# Side-chain changes in a nanobody against YgiN

The target is the bacterial quinol monooxygenase YgiN. The site considered here lies mainly where a helix leads through a short loop into a strand.

Target sequence: MKFIKSAFTILALIFLTYSCGVQNKMKTTTPRDEMLIRISEIKIEEQYLEEYIKILKYEAEASVRLEPGVISIYPMFQKENPTEIRILEIYADNEAYKAHLETPHFKEYKSSTLNMVESLKLIDMEAIDGETMSKIFKKLE

Starting nanobody: DVQLVESGGGLVQPGGSLRLSCAASESSFKKYRVAWYRQGPGEQRELVAVIYSEGTPEYADSVKGRFTISRDNAKNMVYLLMSNLRPEDTAVYYCNRNSNAPWGQGTQVTVSS

In silico complex, binder last:
Amino acid sequence: MKFIKSAFTILALIFLTYSCGVQNKMKTTTPRDEMLIRISEIKIEEQYLEEYIKILKYEAEASVRLEPGVISIYPMFQKENPTEIRILEIYADNEAYKAHLETPHFKEYKSSTLNMVESLKLIDMEAIDGETMSKIFKKLE
Amino acid sequence: DVQLVESGGGLVQPGGSLRLSCAASESSFKKYRVAWYRQGPGEQRELVAVIYSEGTPEYADSVKGRFTISRDNAKNMVYLLMSNLRPEDTAVYYCNRNSNAPWGQGTQVTVSS
């Protein structure tokens, strides 16, 4: 149902123009309001876990370094079940996400790990408190 | 070792459609991802599509928008629906868990005018 979200935005703009011939199309969109936030749930075949983590580590590092629109690729695994990988992905906007998919480092990751991934689930997320998110990562500086 | 058997290949005209089937012999099949590969004359085997155990599909760029992979875990079947076929899609098609598992006989798809 992703197209319905776009229709809602358009309706809001139309309402504003009918209200008063208003001067305020000035609502500045903050980067947080446009972010795409996703949890990737990935299960890795045990025999490939060490190799997969090395490849994922390289891909995450390259993505954050080379792509200004990749705010987070933060890979984690469950301590009790290390083959259960979770990745917190945050993109500045939908265009940043689309650009990420076309990068050589992402394509290399996908081709190199295809035989290793037992399952993959991509879960779209919404921030509960977008204002606090930037403060969380600054504490690591 | 899951044994997978390919079927459904044939001769088809450009722009046509064909559905390939991948049958598994054991009930643990539903735990596995399954991928379709193809090998054209004189070419290396290449991945075409993947379906994960939870049903999420992924496709090679060359077939995106034309091919659809699906699975029926109750029947231990995976399907590859190929639409808008091109001569370049001519190949022997194989299904497998991954490239390290034993290969089956494959099924020939020929796209010819």
């Amino acid at each position: 149902m992703k197209f319905i979200k776009s229709a809602f935005t358009i309706l809001a703009l139309i309402f504003l123009t009918y209200s008063c011939g208003v001067q305020n199309k000035m609502k500045t969109t903050t980067p947080r309001d446009e972010m795409l936030i996703r949890i990737s749930e990935i299960k890795i075949e045990e025999q490939y876990l060490e190799e997969y983590i090395k490849i994922l580590k390289y891909e995450a590092e390259a993505s954050v370094r080379l792509e200004p629109g990749v705010i987070s690729i933060y890979p984690m695994f469950q301590k009790e079940n290390p083959t259960e990988i979770r990745i917190l992905e945050i993109y500045a906007d939908n265009e940043a996400y689309k650009a990420h998919l076309e990068t050589p480092h992402f394509k290399e990751y996908k081709s190199s790990t295809l035989n290793m991934v037992e399952s993959l689930k991509l879960i779209d997320m919404e921030a509960i408190d977008g204002e606090t998110m930037s403060k969380i990562f600054k504490k690591l500086e | 070792d899951v044994q997978l058997v390919e079927s459904g290949g044939g001769l088809v005209q450009p722009g046509g459609s064909l559905r390939l089937s991948c049958a598994a012999s054991e009930s643990s099949f539903k735990k596995y991802r399954v991928a379709w590969y193809r090998q054209g004359p004189g070419e290396q085997r290449e991945l075409v599509a993947v379906i994960y155990s939870e049903g999420t599909p992924e496709y090679a760029d060359s077939v995106k928008g034309r091919f659809t992979i699906s699975r029926d875990n109750a029947k231990n079947m995976v399907y590859l629906l190929m639409s808008n076929l091109r001569p370049e899609d001519t190949a022997v098609y194989y299904c497998n868990r991954n490239s390290n598992a034993p290969w089956g006989q494959g099924t020939q798809v020929t796209v010819s005018s």

Structure-based calculations, rather than experiments, supplied every structure and binding effect described here. Residues are numbered sequentially along each chain, not by an antibody scheme.

In the starting model, the nanobody's Arg33, Tyr37 and Leu47 met target Leu114 and Asn115. Its Tyr52 lay along target Val117 through Leu120, its Glu58 formed a salt bridge with target Lys110, and its Asn100 hydrogen-bonded to target Tyr48. Each mutant was built on and compared with the incumbent, the best design up to that point.

## Asn98→Trp

The predicted effect was negative. Asn98, in CDR3, had only grazed target Glu45 and Asn115, and with tryptophan the nanobody could not be placed reliably. The large ring may have been hard to accommodate beside these polar residues.

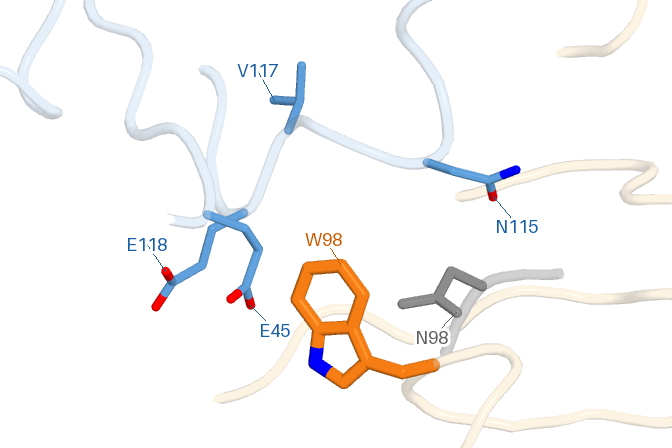
Asn98→Trp near target Glu45, Asn115, Val117 and Glu118, with the old side chain gray, the new one orange and target residues blue. Each close-up shows one of several predicted models, with close polar atoms joined by dashes; the text goes by what most predictions agree on, which may be fewer bonds.

## Arg33→Lys/Thr56→Ile

Predicted binding was improved, and this mutant became the incumbent. In CDR1, arginine had hydrogen-bonded to the backbone of target Leu114 and rested against Asn115. Lysine instead formed a salt bridge with target Glu45, hydrogen-bonded to the Val117 backbone and lay against Glu118.

In CDR2, threonine had just brushed target Leu120, whereas isoleucine nestled against Leu120 and Leu122. Both charge pairing and hydrophobic contact plausibly helped, but this mutant could not separate them.

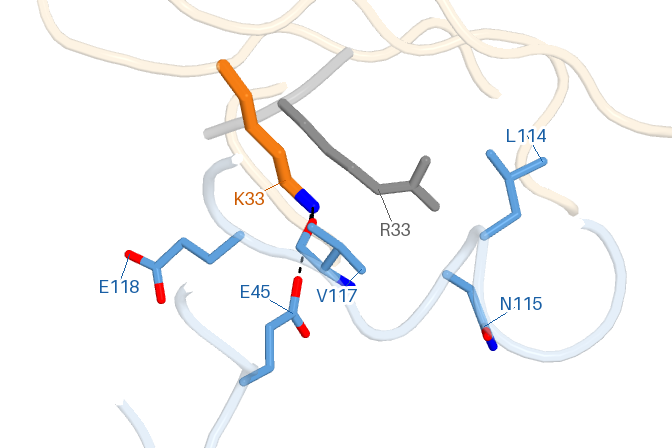
Arg33→Lys with target Glu45, Leu114, Asn115, Val117 and Glu118.

## Tyr52→Gly

The calculation strongly disfavored this change. The CDR2 tyrosine had covered target Val117, Glu118, Ser119 and Leu120, and glycine left no dependable binding arrangement. Removing the ring probably took away a central supporting surface.

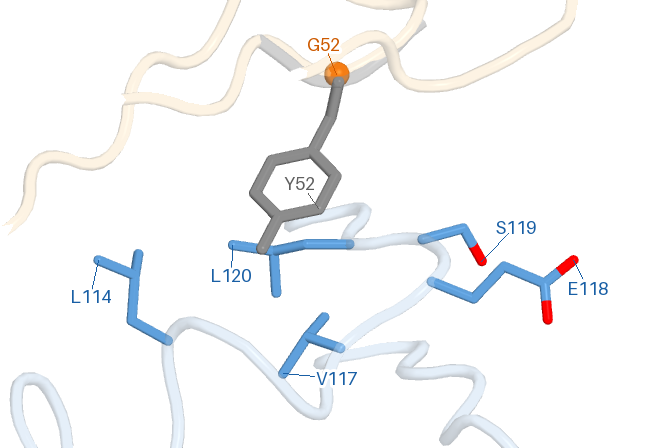
Tyr52→Gly, laid onto the earlier design's pose, with target Leu114 and Val117 through Leu120.

## Tyr59→Arg

Predicted binding was essentially unchanged, so the incumbent stayed. Both side chains at this CDR2 position only skimmed target Leu114. Such a peripheral position apparently had little use for either a ring or a charge.

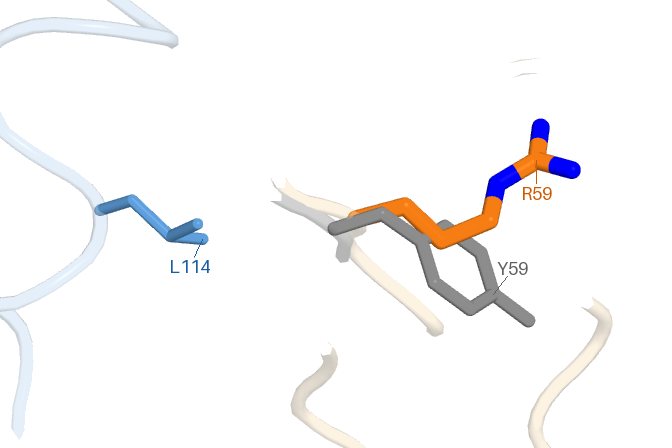
Tyr59→Arg near target Leu114.

## Glu54→Asn

This change brought a predicted loss. Glutamate, in CDR2, had leaned on target Lys121, while asparagine met Ser119 in a shifted pose. The nanobody's Asn98 and Ser99 gained contacts with target Asn115, including hydrogen bonds from Ser99, but its Ile56 left target Leu120 and Leu122. The new polar contacts seemingly did not repay the lost hydrophobic ones.

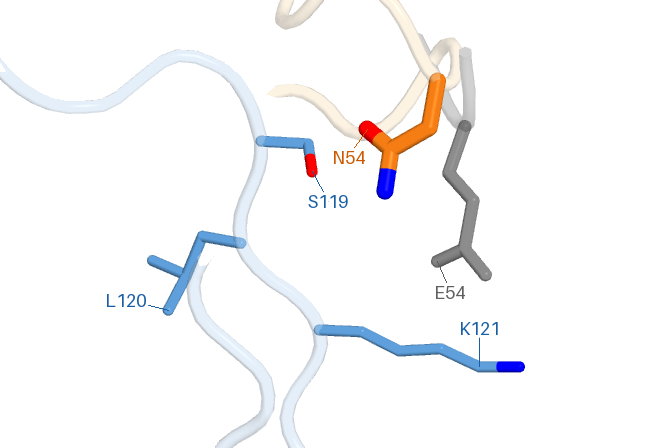
Glu54→Asn with target Ser119, Leu120 and Lys121.

## Glu54→Ser

The result was a predicted gain, and Ser54 was carried forward. Where glutamate had simply rested against target Lys121, serine hydrogen-bonded to the backbone of target Leu120. A short hydroxyl side chain may suit a close approach to the strand's backbone.

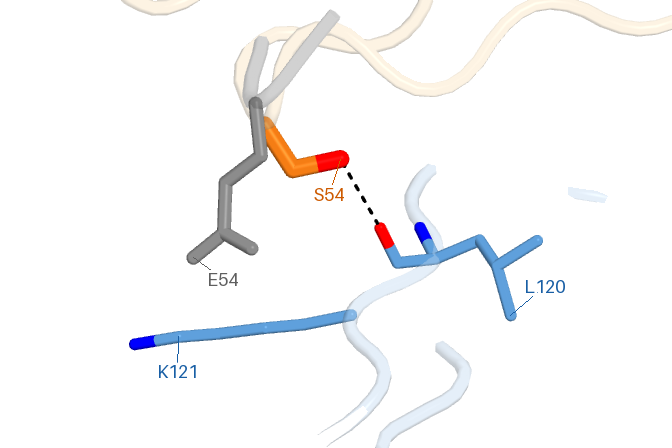
Glu54→Ser with target Leu120 and Lys121.

## Val50→Leu/Asn100→Ser

This pair was inferior by the score. In CDR2, leucine pressed against target Leu114, which valine had scarcely reached. In CDR3, Asn100 had by now only a marginal contact with target Gln47, and serine made no lasting contact. The nanobody's framework Leu47 also lost touch with target Asn115. Added contact at one spot thus came with losses elsewhere, and neither change could be blamed alone.

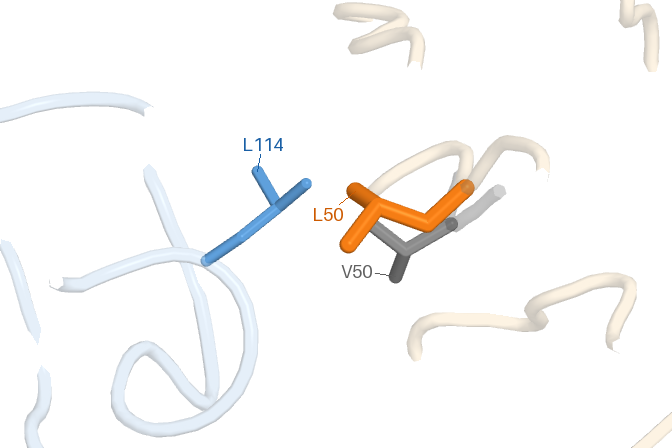
Val50→Leu beside target Leu114.

## Glu58→Lys/Tyr59→Leu

Predicted binding was sharply reduced. In CDR2, Glu58 had paired with target Lys110 and Tyr59 had grazed Leu114, but the mutant's placement was uncertain. Lysine at 58 could have repelled target Lys110, although the leucine may also have contributed.

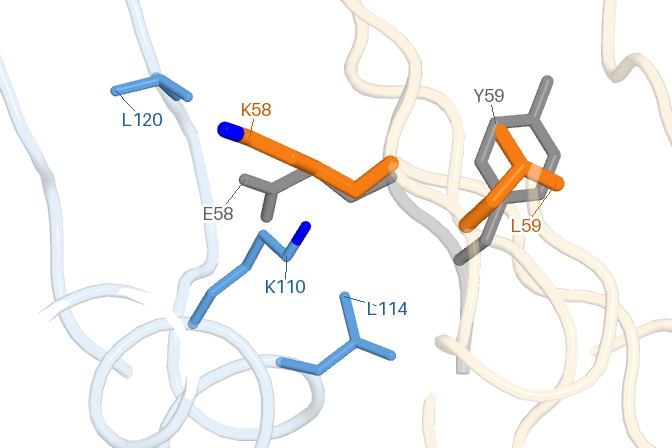
Glu58→Lys/Tyr59→Leu with target Lys110, Leu114 and Leu120.

## Tyr52→His

The predicted effect was strongly negative. Histidine kept tyrosine's contacts with target Val117, Ser119 and Leu120 but lost Glu118. Its smaller, more polar ring probably covered this stretch less well, so aromatic character alone seemed insufficient.

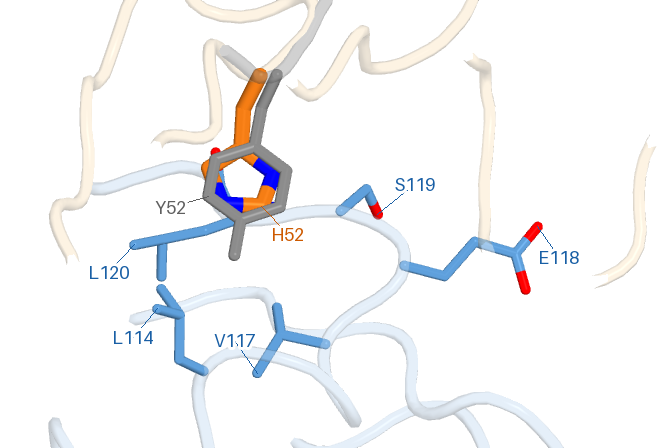
Tyr52→His with target Leu114 and Val117 through Leu120.

## Ile56→Trp

Tryptophan was disfavored by the calculation. It touched target Leu120, Lys121 and Leu122, as isoleucine did in the incumbent, but the pose moved. The nanobody's Lys33 left target Glu45 and Glu118 for Leu114, and its Leu47 lost target Asn115, while its Ser53 gained a backbone-to-backbone hydrogen bond with target Glu118. Accommodating the bulky ring apparently cost a valuable salt bridge elsewhere.

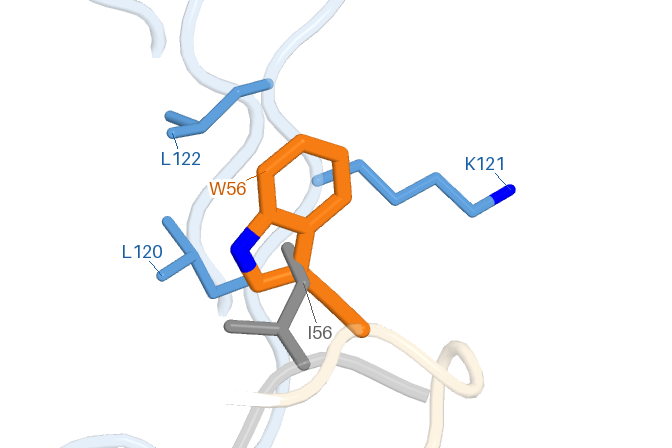
Ile56→Trp with target Leu120, Lys121 and Leu122.

## Glu58→Gly

The calculation favored this mutant, which became the incumbent. Glycine gave up the salt bridge with target Lys110 and merely brushed Leu114, but the nanobody's Val50 now settled against Leu114. Removing the side chain may have allowed a closer hydrophobic fit. An exposed salt bridge can be worth little, because water also stabilizes the separated charges.

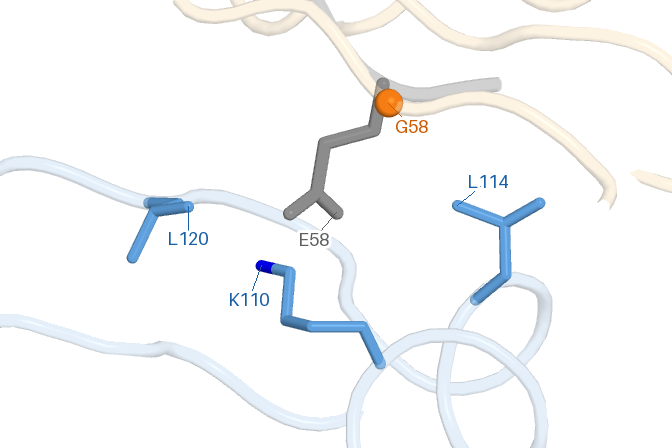
Glu58→Gly with target Lys110, Leu114 and Leu120.

## Ile56→Met/Gly58→Met

A large predicted loss followed. Ile56 had lain against target Leu120 through Leu122, with Gly58 just reaching Leu114, and the double mutant yielded no trustworthy pose. Flexible methionine may have fitted less snugly at 56, crowded the space at 58, or both.

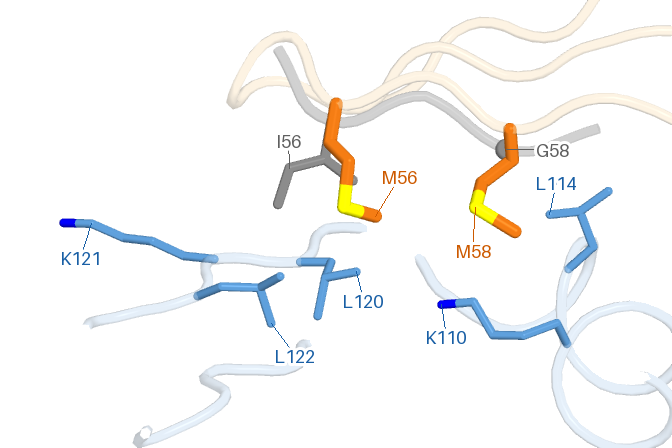
Ile56→Met/Gly58→Met with target Lys110, Leu114 and Leu120 through Leu122.

## Lys33→Val

Valine was far inferior by the score. Lysine had engaged target Glu45, Glu118 and the Val117 backbone, whereas the mutant could not be positioned with confidence. Short and uncharged, valine could supply neither the salt bridge nor a side-chain hydrogen bond, which likely explains the loss.

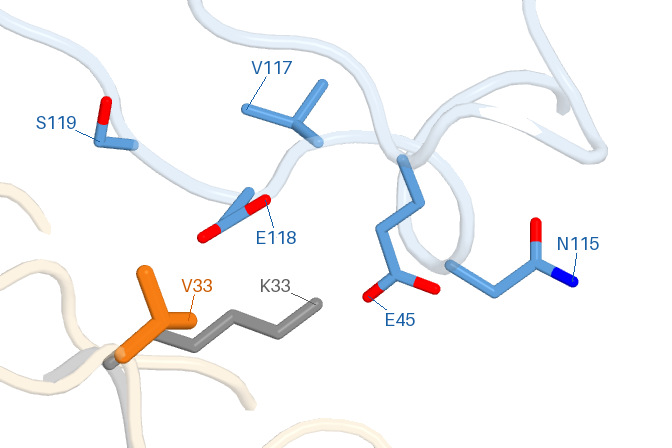
Lys33→Val, laid onto the earlier design's pose, with target Glu45, Asn115 and Val117 through Ser119.

## Ser54→Thr

Predicted binding was reduced. Like serine in the incumbent, threonine hydrogen-bonded to the backbone of target Leu120 and touched Lys121. The contacts therefore did not explain the result, though the extra methyl group may have been awkward so near the strand.

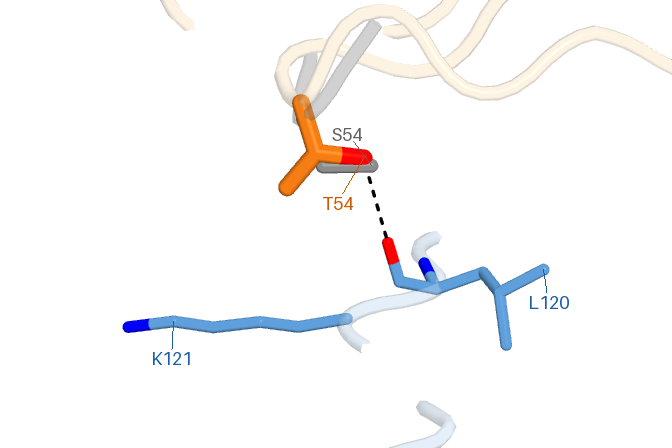
Ser54→Thr with target Leu120 and Lys121.

## Lys33→Arg

Restoring arginine had a strongly negative predicted effect. It retained lysine's salt bridge with target Glu45, hydrogen bond to the Val117 backbone and contact with Glu118, leaving no obvious cause. This single change did show that the calculation preferred lysine itself in this setting, beyond its positive charge.

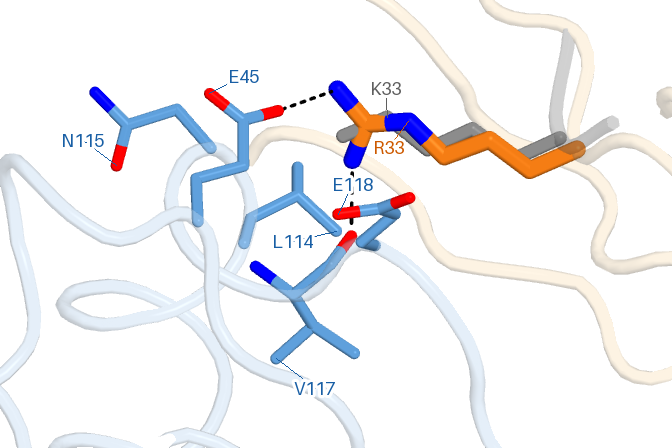
Lys33→Arg with target Glu45, Leu114, Asn115, Val117 and Glu118.

## Asn98→His/Asn100→Asp

The pair was heavily disfavored by the calculation. The CDR3 asparagines had lightly touched target Glu45 and Gln47, respectively, and neither replacement held a consistent contact. Losing such faint contacts hardly accounted for the size of the effect. Altered loop shape or added negative charge near an acidic surface might have mattered.

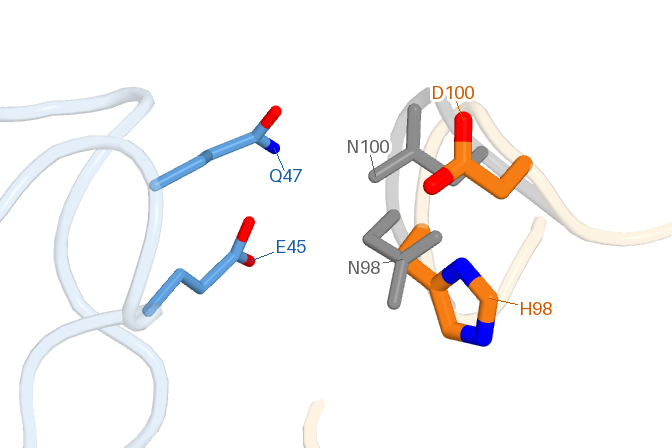
Asn98→His/Asn100→Asp near target Glu45 and Gln47.

## Gly58→Lys

Predicted binding was greatly reduced. Glycine had sat at the edge of target Leu114, and lysine left the complex without a reliable pose. Here lysine was unfavorable even without the accompanying change at 59, consistent with crowding, repulsion from target Lys110, or both.

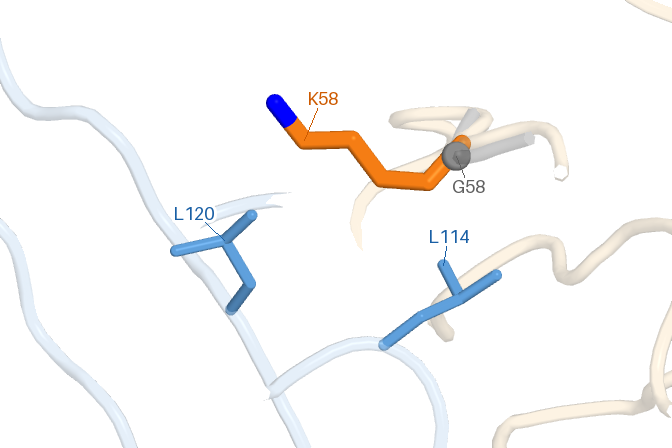
Gly58→Lys near target Leu114 and Leu120.

## Lys33→Asn/Tyr52→Arg

This combination produced a large predicted loss. Lys33 had paired with target Glu45 and Tyr52 had covered Val117 through Leu120, but no convincing pose emerged without them. Asparagine lacks lysine's charge and reach, and arginine lacks tyrosine's ring, so either change could have been responsible.

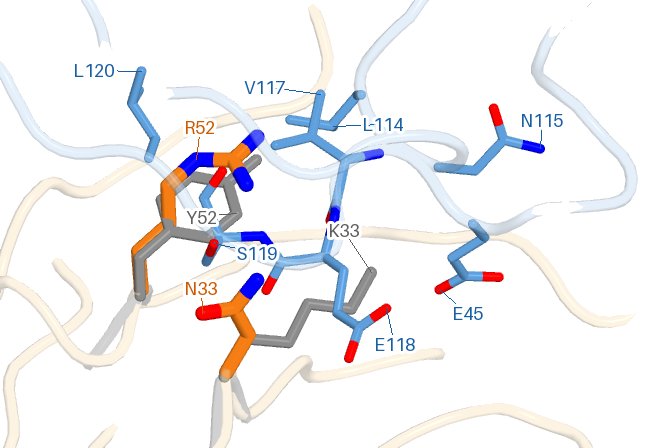
Lys33→Asn/Tyr52→Arg, laid onto the earlier design's pose, with target Glu45, Leu114, Asn115 and Val117 through Leu120.

## The final design

The best design carried Arg33→Lys/Glu54→Ser/Thr56→Ile/Glu58→Gly. Its predicted binding was much improved over the start, although the modelled interface was only moderately confident.

Final nanobody: DVQLVESGGGLVQPGGSLRLSCAASESSFKKYKVAWYRQGPGEQRELVAVIYSSGIPGYADSVKGRFTISRDNAKNMVYLLMSNLRPEDTAVYYCNRNSNAPWGQGTQVTVSS

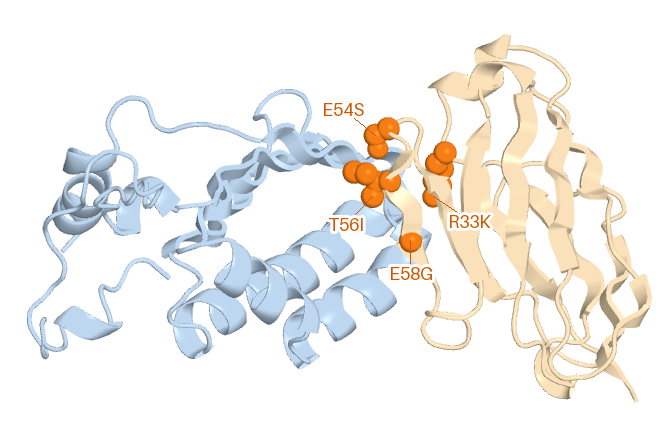
The whole final complex, with the target pale blue, the nanobody pale orange and side chains that differ from the start as orange spheres.

## What this target wants from a binder

The predictions favor an interface carried mostly by CDR2, with one charged anchor from CDR1. That anchor is lysine at nanobody position 33, reaching target Glu45 and the Val117 backbone. Position 52 favors tyrosine's broad ring over target Val117 through Leu120, and position 54 favors a small serine bonded to the Leu120 backbone. Position 56 suits a compact hydrophobic side chain, such as isoleucine, against target Leu120 through Leu122. Glycine at 58 appears to let the nanobody's Val50 join its Leu47 against target Leu114.

The calculations argue against bulk at nanobody position 56, long side chains at 58, and the replacements tried in CDR3. Even similar residues were poor predicted substitutes: arginine for Lys33, histidine for Tyr52 and threonine for Ser54. A new contact is best judged together with what it displaces across the rest of the interface.